The target is a PqqD family protein from Motilibacter, possibly a single domain of it.

Target sequence: MRIRSDGLAARSFDAETVVLDLEKSQYLTLNETGSLLYELLRQERTMDELVDAVVAEYNVDRVIAMRDVEAFVGSLREHGLLTGSDVLA

Starting nanobody, numbered sequentially along the chain: QVQLVESGGGLVQAEGSLRLSCLVSGDVSGMNNMGWYRQAPGKQREFVARIYSSGMRIYADSVRGRFTISKDNSKKTLYLQMGSLQPEDTAVYYCRLKTSGDYWGQGTQVTVSS

Predicted starting complex, target first:
Amino acid sequence: MRIRSDGLAARSFDAETVVLDLEKSQYLTLNETGSLLYELLRQERTMDELVDAVVAEYNVDRVIAMRDVEAFVGSLREHGLLTGSDVLA
Amino acid sequence: QVQLVESGGGLVQAEGSLRLSCLVSGDVSGMNNMGWYRQAPGKQREFVARIYSSGMRIYADSVRGRFTISKDNSKKTLYLQMGSLQPEDTAVYYCRLKTSGDYWGQGTQVTVSS
């Protein structure tokens, strides 16, 4: 899975990320964990890779990390930001 | 049964601020996808802001930098902090909760005078 590259402009500050979605005329804000995952998802990643990164970065329990990653990925899918899925068709 | 009740609307001068609240009542299995929409007279309802439980927040470009969406799960309340208000923000504002069902509030009027 990865985030689509077309029509997005991202800027990070103070461990947060702002994303301009030029195709939808929308403005997105991501917290610290979302910013980490957004950066990783500029390239193709698996759920395990994303969860491993959260565990390594924040030293949290893997069950908690998996829940947070699943929630973030779910929000990306629901909002149509994931590429290579049927959601984009 | 689920009900959404908006409050906090009113009349405000340009450059003023308001905070809208949306109280969720009833048996709801989650508050993951909540948002605000607005409808000005003679216009179609338009998206304003959305919040996911992941912490991802989405705003229409027209409210960029002026509005902040937030929620308090313990109070079952969604908020919209509106700053730097302009006459073009005048509308009825609706709260929306999207779960297994799709729920809307009755709306609260916001009027911005010059």
């Amino acid at each position: 899975m990865r985030i689509r590259s077309d029509g997005l402009a991202a800027r990070s500050f103070d461990a947060e990320t702002v994303v301009l979605d030029l195709e939808k005329s929308q403005y997105l804000t991501l917290n610290e964990t979302g910013s980490l995952l957004y950066e990783l998802l500029r390239q193709e990643r698996t759920m395990d890779e994303l969860v491993d990164a959260v565990v390594a970065e924040y030293n949290v329990d893997r069950v908690i990390a998996m829940r947070d990653v699943e929630a973030f990925v779910g929000s990306l899918r629901e909002h149509g930001l994931l590429t290579g899925s049927d959601v984009l068709a | 049964q689920v009900q959404l009740v908006e409050s906090g609307g009113g009349l405000v001068q340009a450059e003023g601020s308001l905070r809208l609240s949306c109280l969720v009542s009833g048996d709801v299995s989650g508050m993951n996808n909540m948002g605000w929409y607005r409808q000005a007279p003679g216009k179609q309802r338009e998206f304003v802001a959305r919040i996911y439980s992941s912490g991802m927040r989405i705003y229409a470009d027209s409210v960029r930098g002026r509005f902040t969406i937030s929620k308090d799960n313990s109070k079952k309340t969604l908020y919209l902090q509106m700053g730097s208000l302009q006459p073009e923000d005048t509308a009825v504002y609706y709260c929306r909760l999207k779960t297994s069902g799709d729920y809307w509030g009755q709306g609260t009027q916001v009027t911005v005078s010059s």

Every structure and binding effect described here is computed, not measured.

## Mutant 1: Y52K and R57T

With Y52K and R57T in CDR2, predicted binding deteriorates sharply relative to the starting nanobody, the first parent sequence. Binder Tyr52 normally rests against the target's helical Ser75 and Glu78, while Arg57 makes a backbone hydrogen bond with target strand residue Thr29. The mutant has no reliable pose, so neither edit can be singled out.

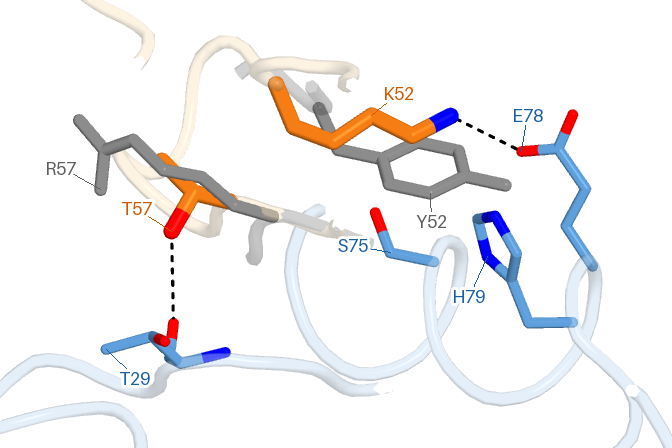
Y52K and R57T near target Thr29, Ser75 and Glu78, with old side chains gray, new ones orange and target residues blue. In every panel, a dashed line is a polar contact in that particular model; the text follows the consensus of the predictions, so the two can differ.

## Mutant 2: Y52M and S54R

Modelling Y52M and S54R gives impaired binding. Binder Met52 meets target Phe72 and Ser75, losing the tyrosine's contact with Glu78. Arg54 gives up the serine's hydrogen bond to target Ser75 and forms a salt bridge with Asp68. The pose shifts and binder Met56 loses target Ser75 and His79, which may outweigh the new charge pair.

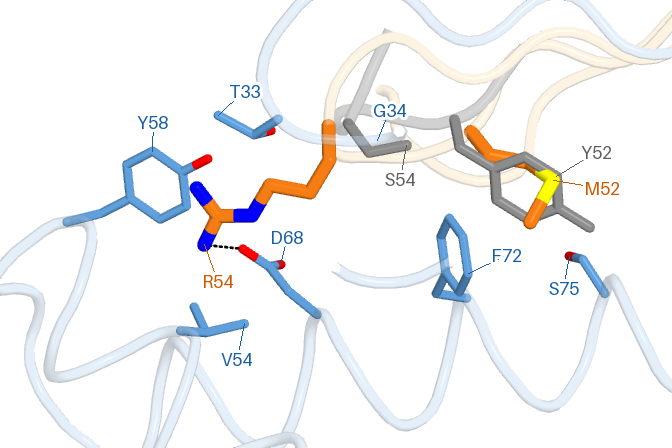
Y52M and S54R near target Asp68, Phe72 and Ser75, with the old binder laid onto the new pose.

## Mutant 3: R50K and R57Q

R50K with R57Q greatly weakens predicted affinity. In the parent sequence, Arg50 hydrogen-bonds to target His79 and Arg57 pairs with the target's Thr29 backbone. Lysine keeps the charge at 50 but has different hydrogen-bonding geometry. No dependable pose emerges to show which edit matters.

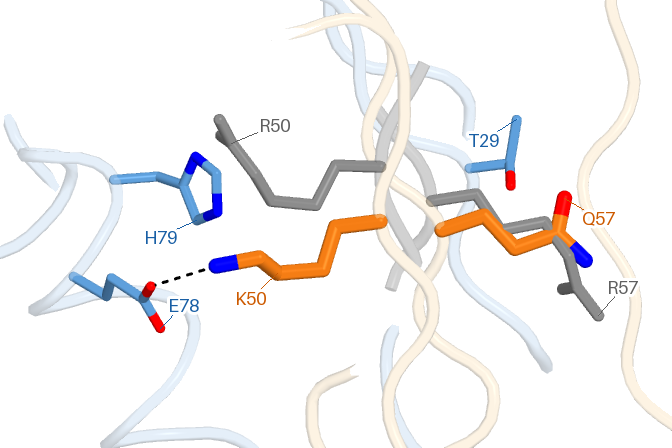
R50K and R57Q near target Thr29, Glu78 and His79.

## Mutant 4: M56I and R57L

The M56I, R57L form is expected to grip the target far less tightly. Binder Met56 lies against target Leu30, Ser75 and His79, next to the backbone bond made by residue 57. Branched isoleucine may fit less well than flexible methionine, but the mutant's placement is too uncertain to tell.

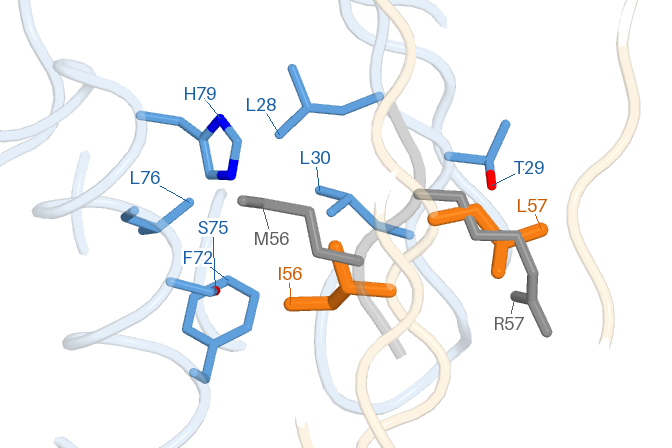
M56I and R57L near target Thr29, Leu30, Ser75 and His79.

## Mutant 5: R50N and Y52N

Swapped into the parent sequence, R50N and Y52N boost predicted binding. Binder Asn50 loses the arginine's hydrogen bond and only grazes target Ser75 and His79. Asn52 replaces the tyrosine's packing with hydrogen bonds to target Ser75 and the Ala71 backbone.

Binder Ser54 loses its bond to Ser75, but Met56 gains target Phe72 and Leu76, and framework Phe47 reaches His79. Smaller polar side chains may let CDR2 settle more snugly against the helix. Both edits are carried forward in the new parent sequence.

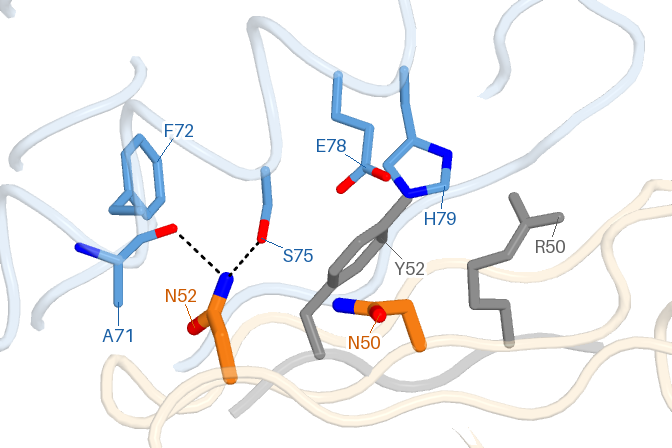
R50N and Y52N near target Ala71, Ser75 and His79.

## Mutant 6: N50Y and S54K

For N50Y and S54K, computed binding falls steeply. Binder Asn50 sits lightly against the target helix, while Ser54 contacts target Asp68 and Phe72 and has a backbone hydrogen bond to Asn31. Both replacements are much larger, so crowding is plausible, though there is no trustworthy pose to confirm it.

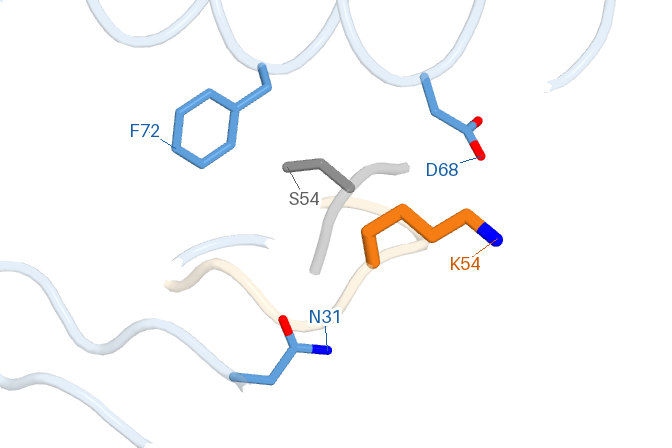
S54K near target Asn31, Asp68 and Phe72.

## Mutant 7: S53T and M56W

The model gives S53T with M56W severely impaired binding. Binder Ser53 hydrogen-bonds to target Asp68, and Met56 occupies a hydrophobic patch of target Leu28, Leu30, Phe72 and Leu76. Threonine retains a hydroxyl, whereas tryptophan adds a large rigid ring that may not fit. The mutant cannot be placed reliably, leaving the cause open.

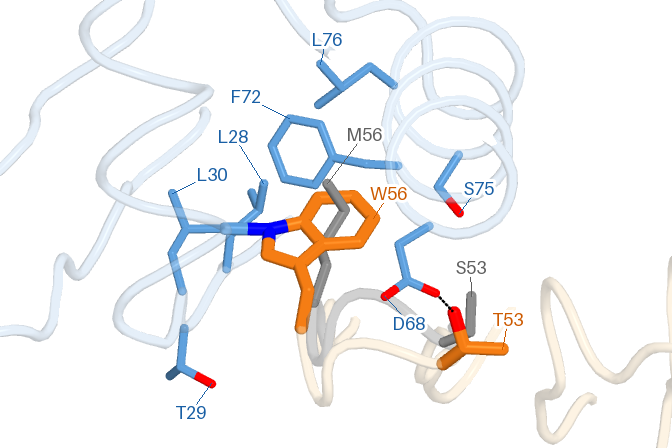
S53T and M56W near target Leu28, Leu30, Asp68 and Phe72.

## Mutant 8: N52G and R96K

N52G together with R96K weakens predicted affinity. In CDR3, Lys96 preserves the arginine's salt bridge with target Glu78. Gly52, however, loses both of the asparagine's hydrogen bonds, and binder Met56 loses target Leu28. These losses seem to outweigh new bonds from binder Ser53 to the target backbone.

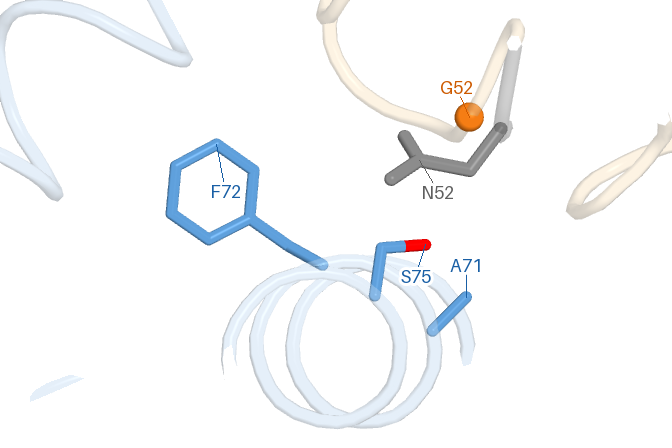
N52G near target Ala71, Phe72 and Ser75.

## Mutant 9: N32S and K98E

The N32S, K98E form holds the target less tightly in the prediction. In CDR1, Ser32 loses the asparagine's contact with target Arg67 and only brushes Ala71. In CDR3, a lysine at the fringe of target Glu78 becomes a glutamate close to it. Charge repulsion and lost packing could both contribute.

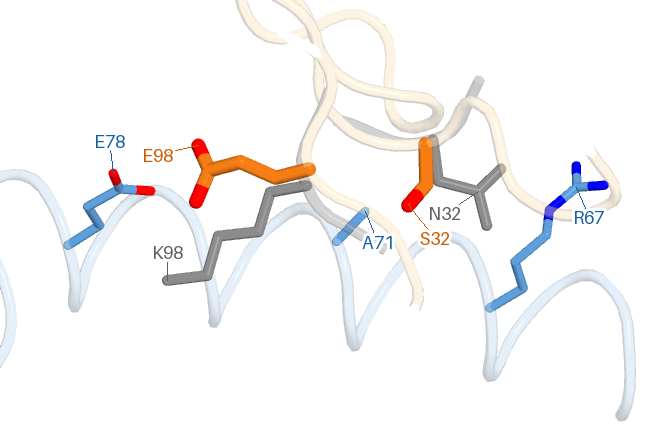
N32S and K98E near target Arg67, Ala71 and Glu78.

## Mutant 10: N50V and I58N

Introducing N50V and I58N badly impairs modelled binding. Valine removes the polar group at binder position 50. Ile58 spans target Gln26, Leu28 and His79, between strand and helix, and asparagine would offer less hydrophobic surface there. With no credible pose, that explanation remains tentative.

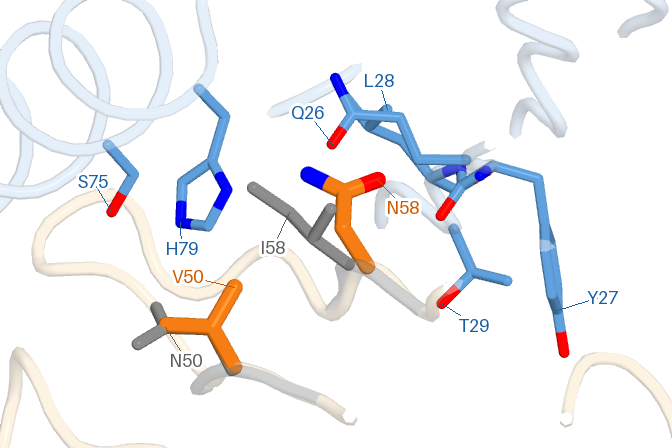
N50V and I58N near target Gln26, Leu28 and His79, with the mutant laid onto the earlier pose.

## Mutant 11: N50R and R57K

With N50R and R57K, predicted binding deteriorates greatly. Where binder Asn50 made only light contact, the restored arginine forms a salt bridge with target Glu78 and a hydrogen bond to His79. Lys57 keeps the backbone bond to target Thr29. These favorable-looking contacts do not explain the decline.

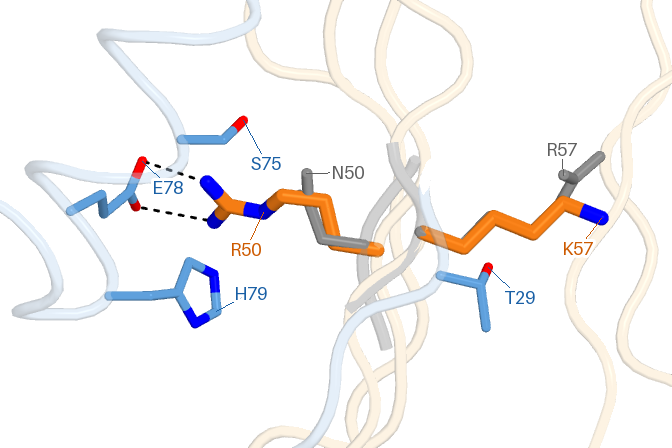
N50R and R57K near target Thr29, Glu78 and His79.

## Mutant 12: N52Y and R57L

Modelling N52Y and R57L yields much poorer binding. Binder Leu57 retains the backbone bond to target Thr29. Tyr52 hydrogen-bonds to target Glu78 and His79 instead of the asparagine's partners, Ala71 and Ser75, and binder Met56 loses target Leu76. The ring may disturb the loop's seating, although the leucine could also contribute.

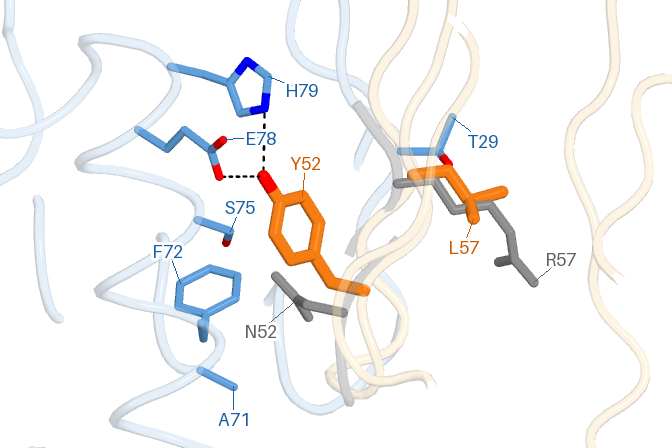
N52Y and R57L near target Thr29, Ala71, Ser75 and Glu78.

## Mutant 13: S54G and R57Q

S54G with R57Q improves predicted affinity. Binder Gly54 trades the serine's contacts for a backbone hydrogen bond with target Gly34, and neighboring Gly55 pairs with the target's Asn31 backbone. Glycine's flexibility may permit this close approach. Gln57 keeps the backbone bond to target Thr29 and adds a second hydrogen bond to it.

Binder Asn33 and Asn50 gain bonds to target Ser75, while Asn52 loses its bond to Ala71. R57Q also appeared in the unfavorable mutant 3, so its own contribution is uncertain. Both edits join the parent sequence.

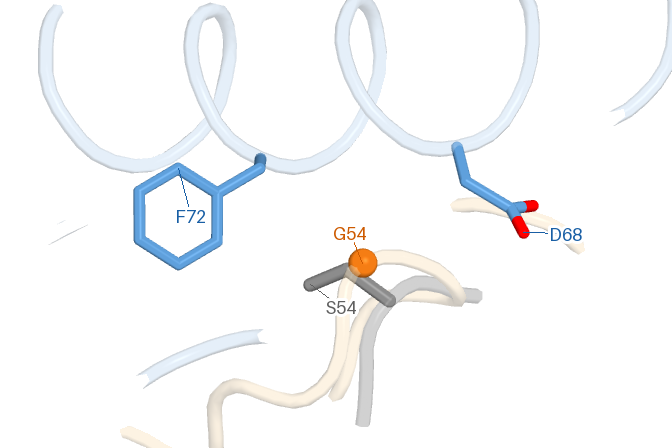
S54G near target Asp68 and Phe72.

## Mutant 14: S53E and G54K

The S53E, G54K form is computed to bind far less tightly. Glutamate replaces the binder serine that bonds to target Asp68, potentially bringing like charges together. Lysine adds a long side chain where glycine approaches target Gly34. Either could be disruptive, but no convincing pose is found.

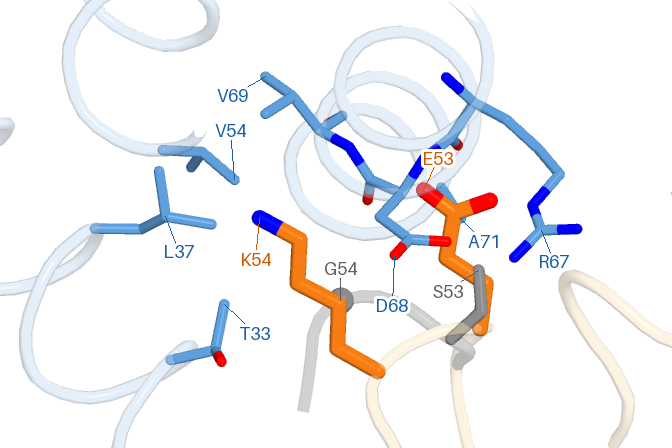
S53E and G54K near target Thr33, Leu37 and Asp68, with the mutant laid onto the earlier pose.

## Mutant 15: M56W and Q57S

Placed in the parent sequence, M56W and Q57S sharply reduce predicted binding. Tryptophan again replaces the binder methionine in the target's hydrophobic patch, and serine may be too short for glutamine's extra bond to target Thr29. The pose is unresolved, as in mutant 7, and the shared tryptophan is a reasonable suspect.

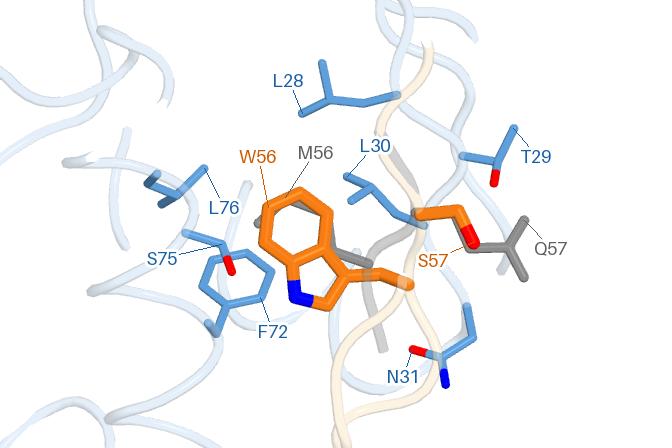
M56W and Q57S near target Thr29, Leu30, Phe72 and Leu76.

## Mutant 16: N32D and G55L

For N32D and G55L, predicted binding worsens. Binder Asp32 adds a salt bridge to the existing contact with target Arg67. Leu55 keeps its backbone bond to target Asn31 and gains contacts with Thr33, Asp68 and Phe72. However, the bonds from binder Gly54 to target Gly34 and from Asn52 to Ser75 disappear, suggesting that the added bulk displaces the loop.

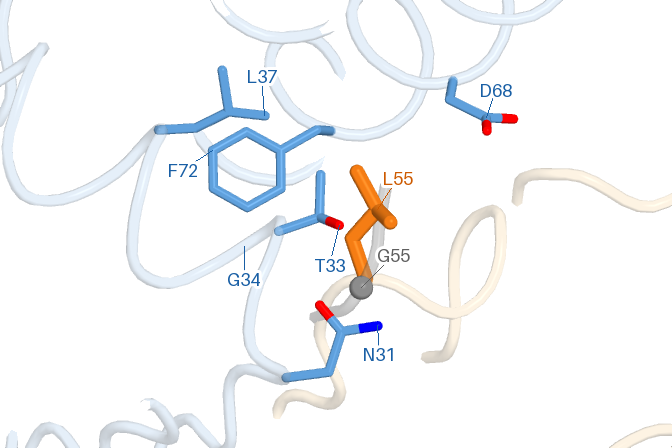
G55L near target Asn31, Thr33, Asp68 and Phe72.

## Final design and target preferences

The best design is mutant 13, carrying R50N, Y52N, S54G and R57Q. Its modelled interface is confident, and it is predicted to bind far better than the starting nanobody.

Final sequence: QVQLVESGGGLVQAEGSLRLSCLVSGDVSGMNNMGWYRQAPGKQREFVANINSGGMQIYADSVRGRFTISKDNSKKTLYLQMGSLQPEDTAVYYCRLKTSGDYWGQGTQVTVSS

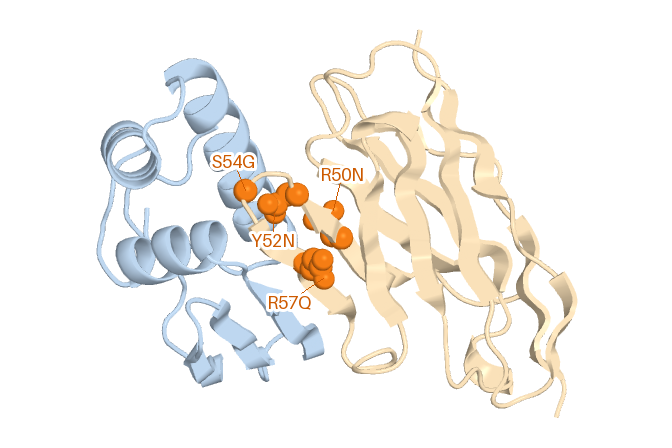
The final complex, target pale blue and binder pale orange, with side chains that differ from the start as orange spheres.

The predictions favor a binder whose CDR2 fits closely between the target's strand and helices. Binder Gln57, Tyr59 and Asp61 make backbone bonds to target Thr29, Tyr27 and Ser25. Flexible, hydrophobic Met56 covers target Leu28, Leu30, Phe72 and Leu76, with Ile58 alongside.

Small polar side chains appear to suit the helix: asparagines at binder positions 33, 50 and 52 for target Ser75, and serine at 53 for Asp68. Glycines at 54 and 55 bond to the target backbone, and positive charges at 96 and 98 complement target Glu78.

Because every mutant pairs two edits, individual preferences are inferences. The predictions argue against bulk at binder positions 50, 52, 54 and 55, replacing Met56 or Ile58, removing the side chain at 52, and placing acids near target Asp68 or Glu78. A new salt bridge alone is no assurance of better predicted binding.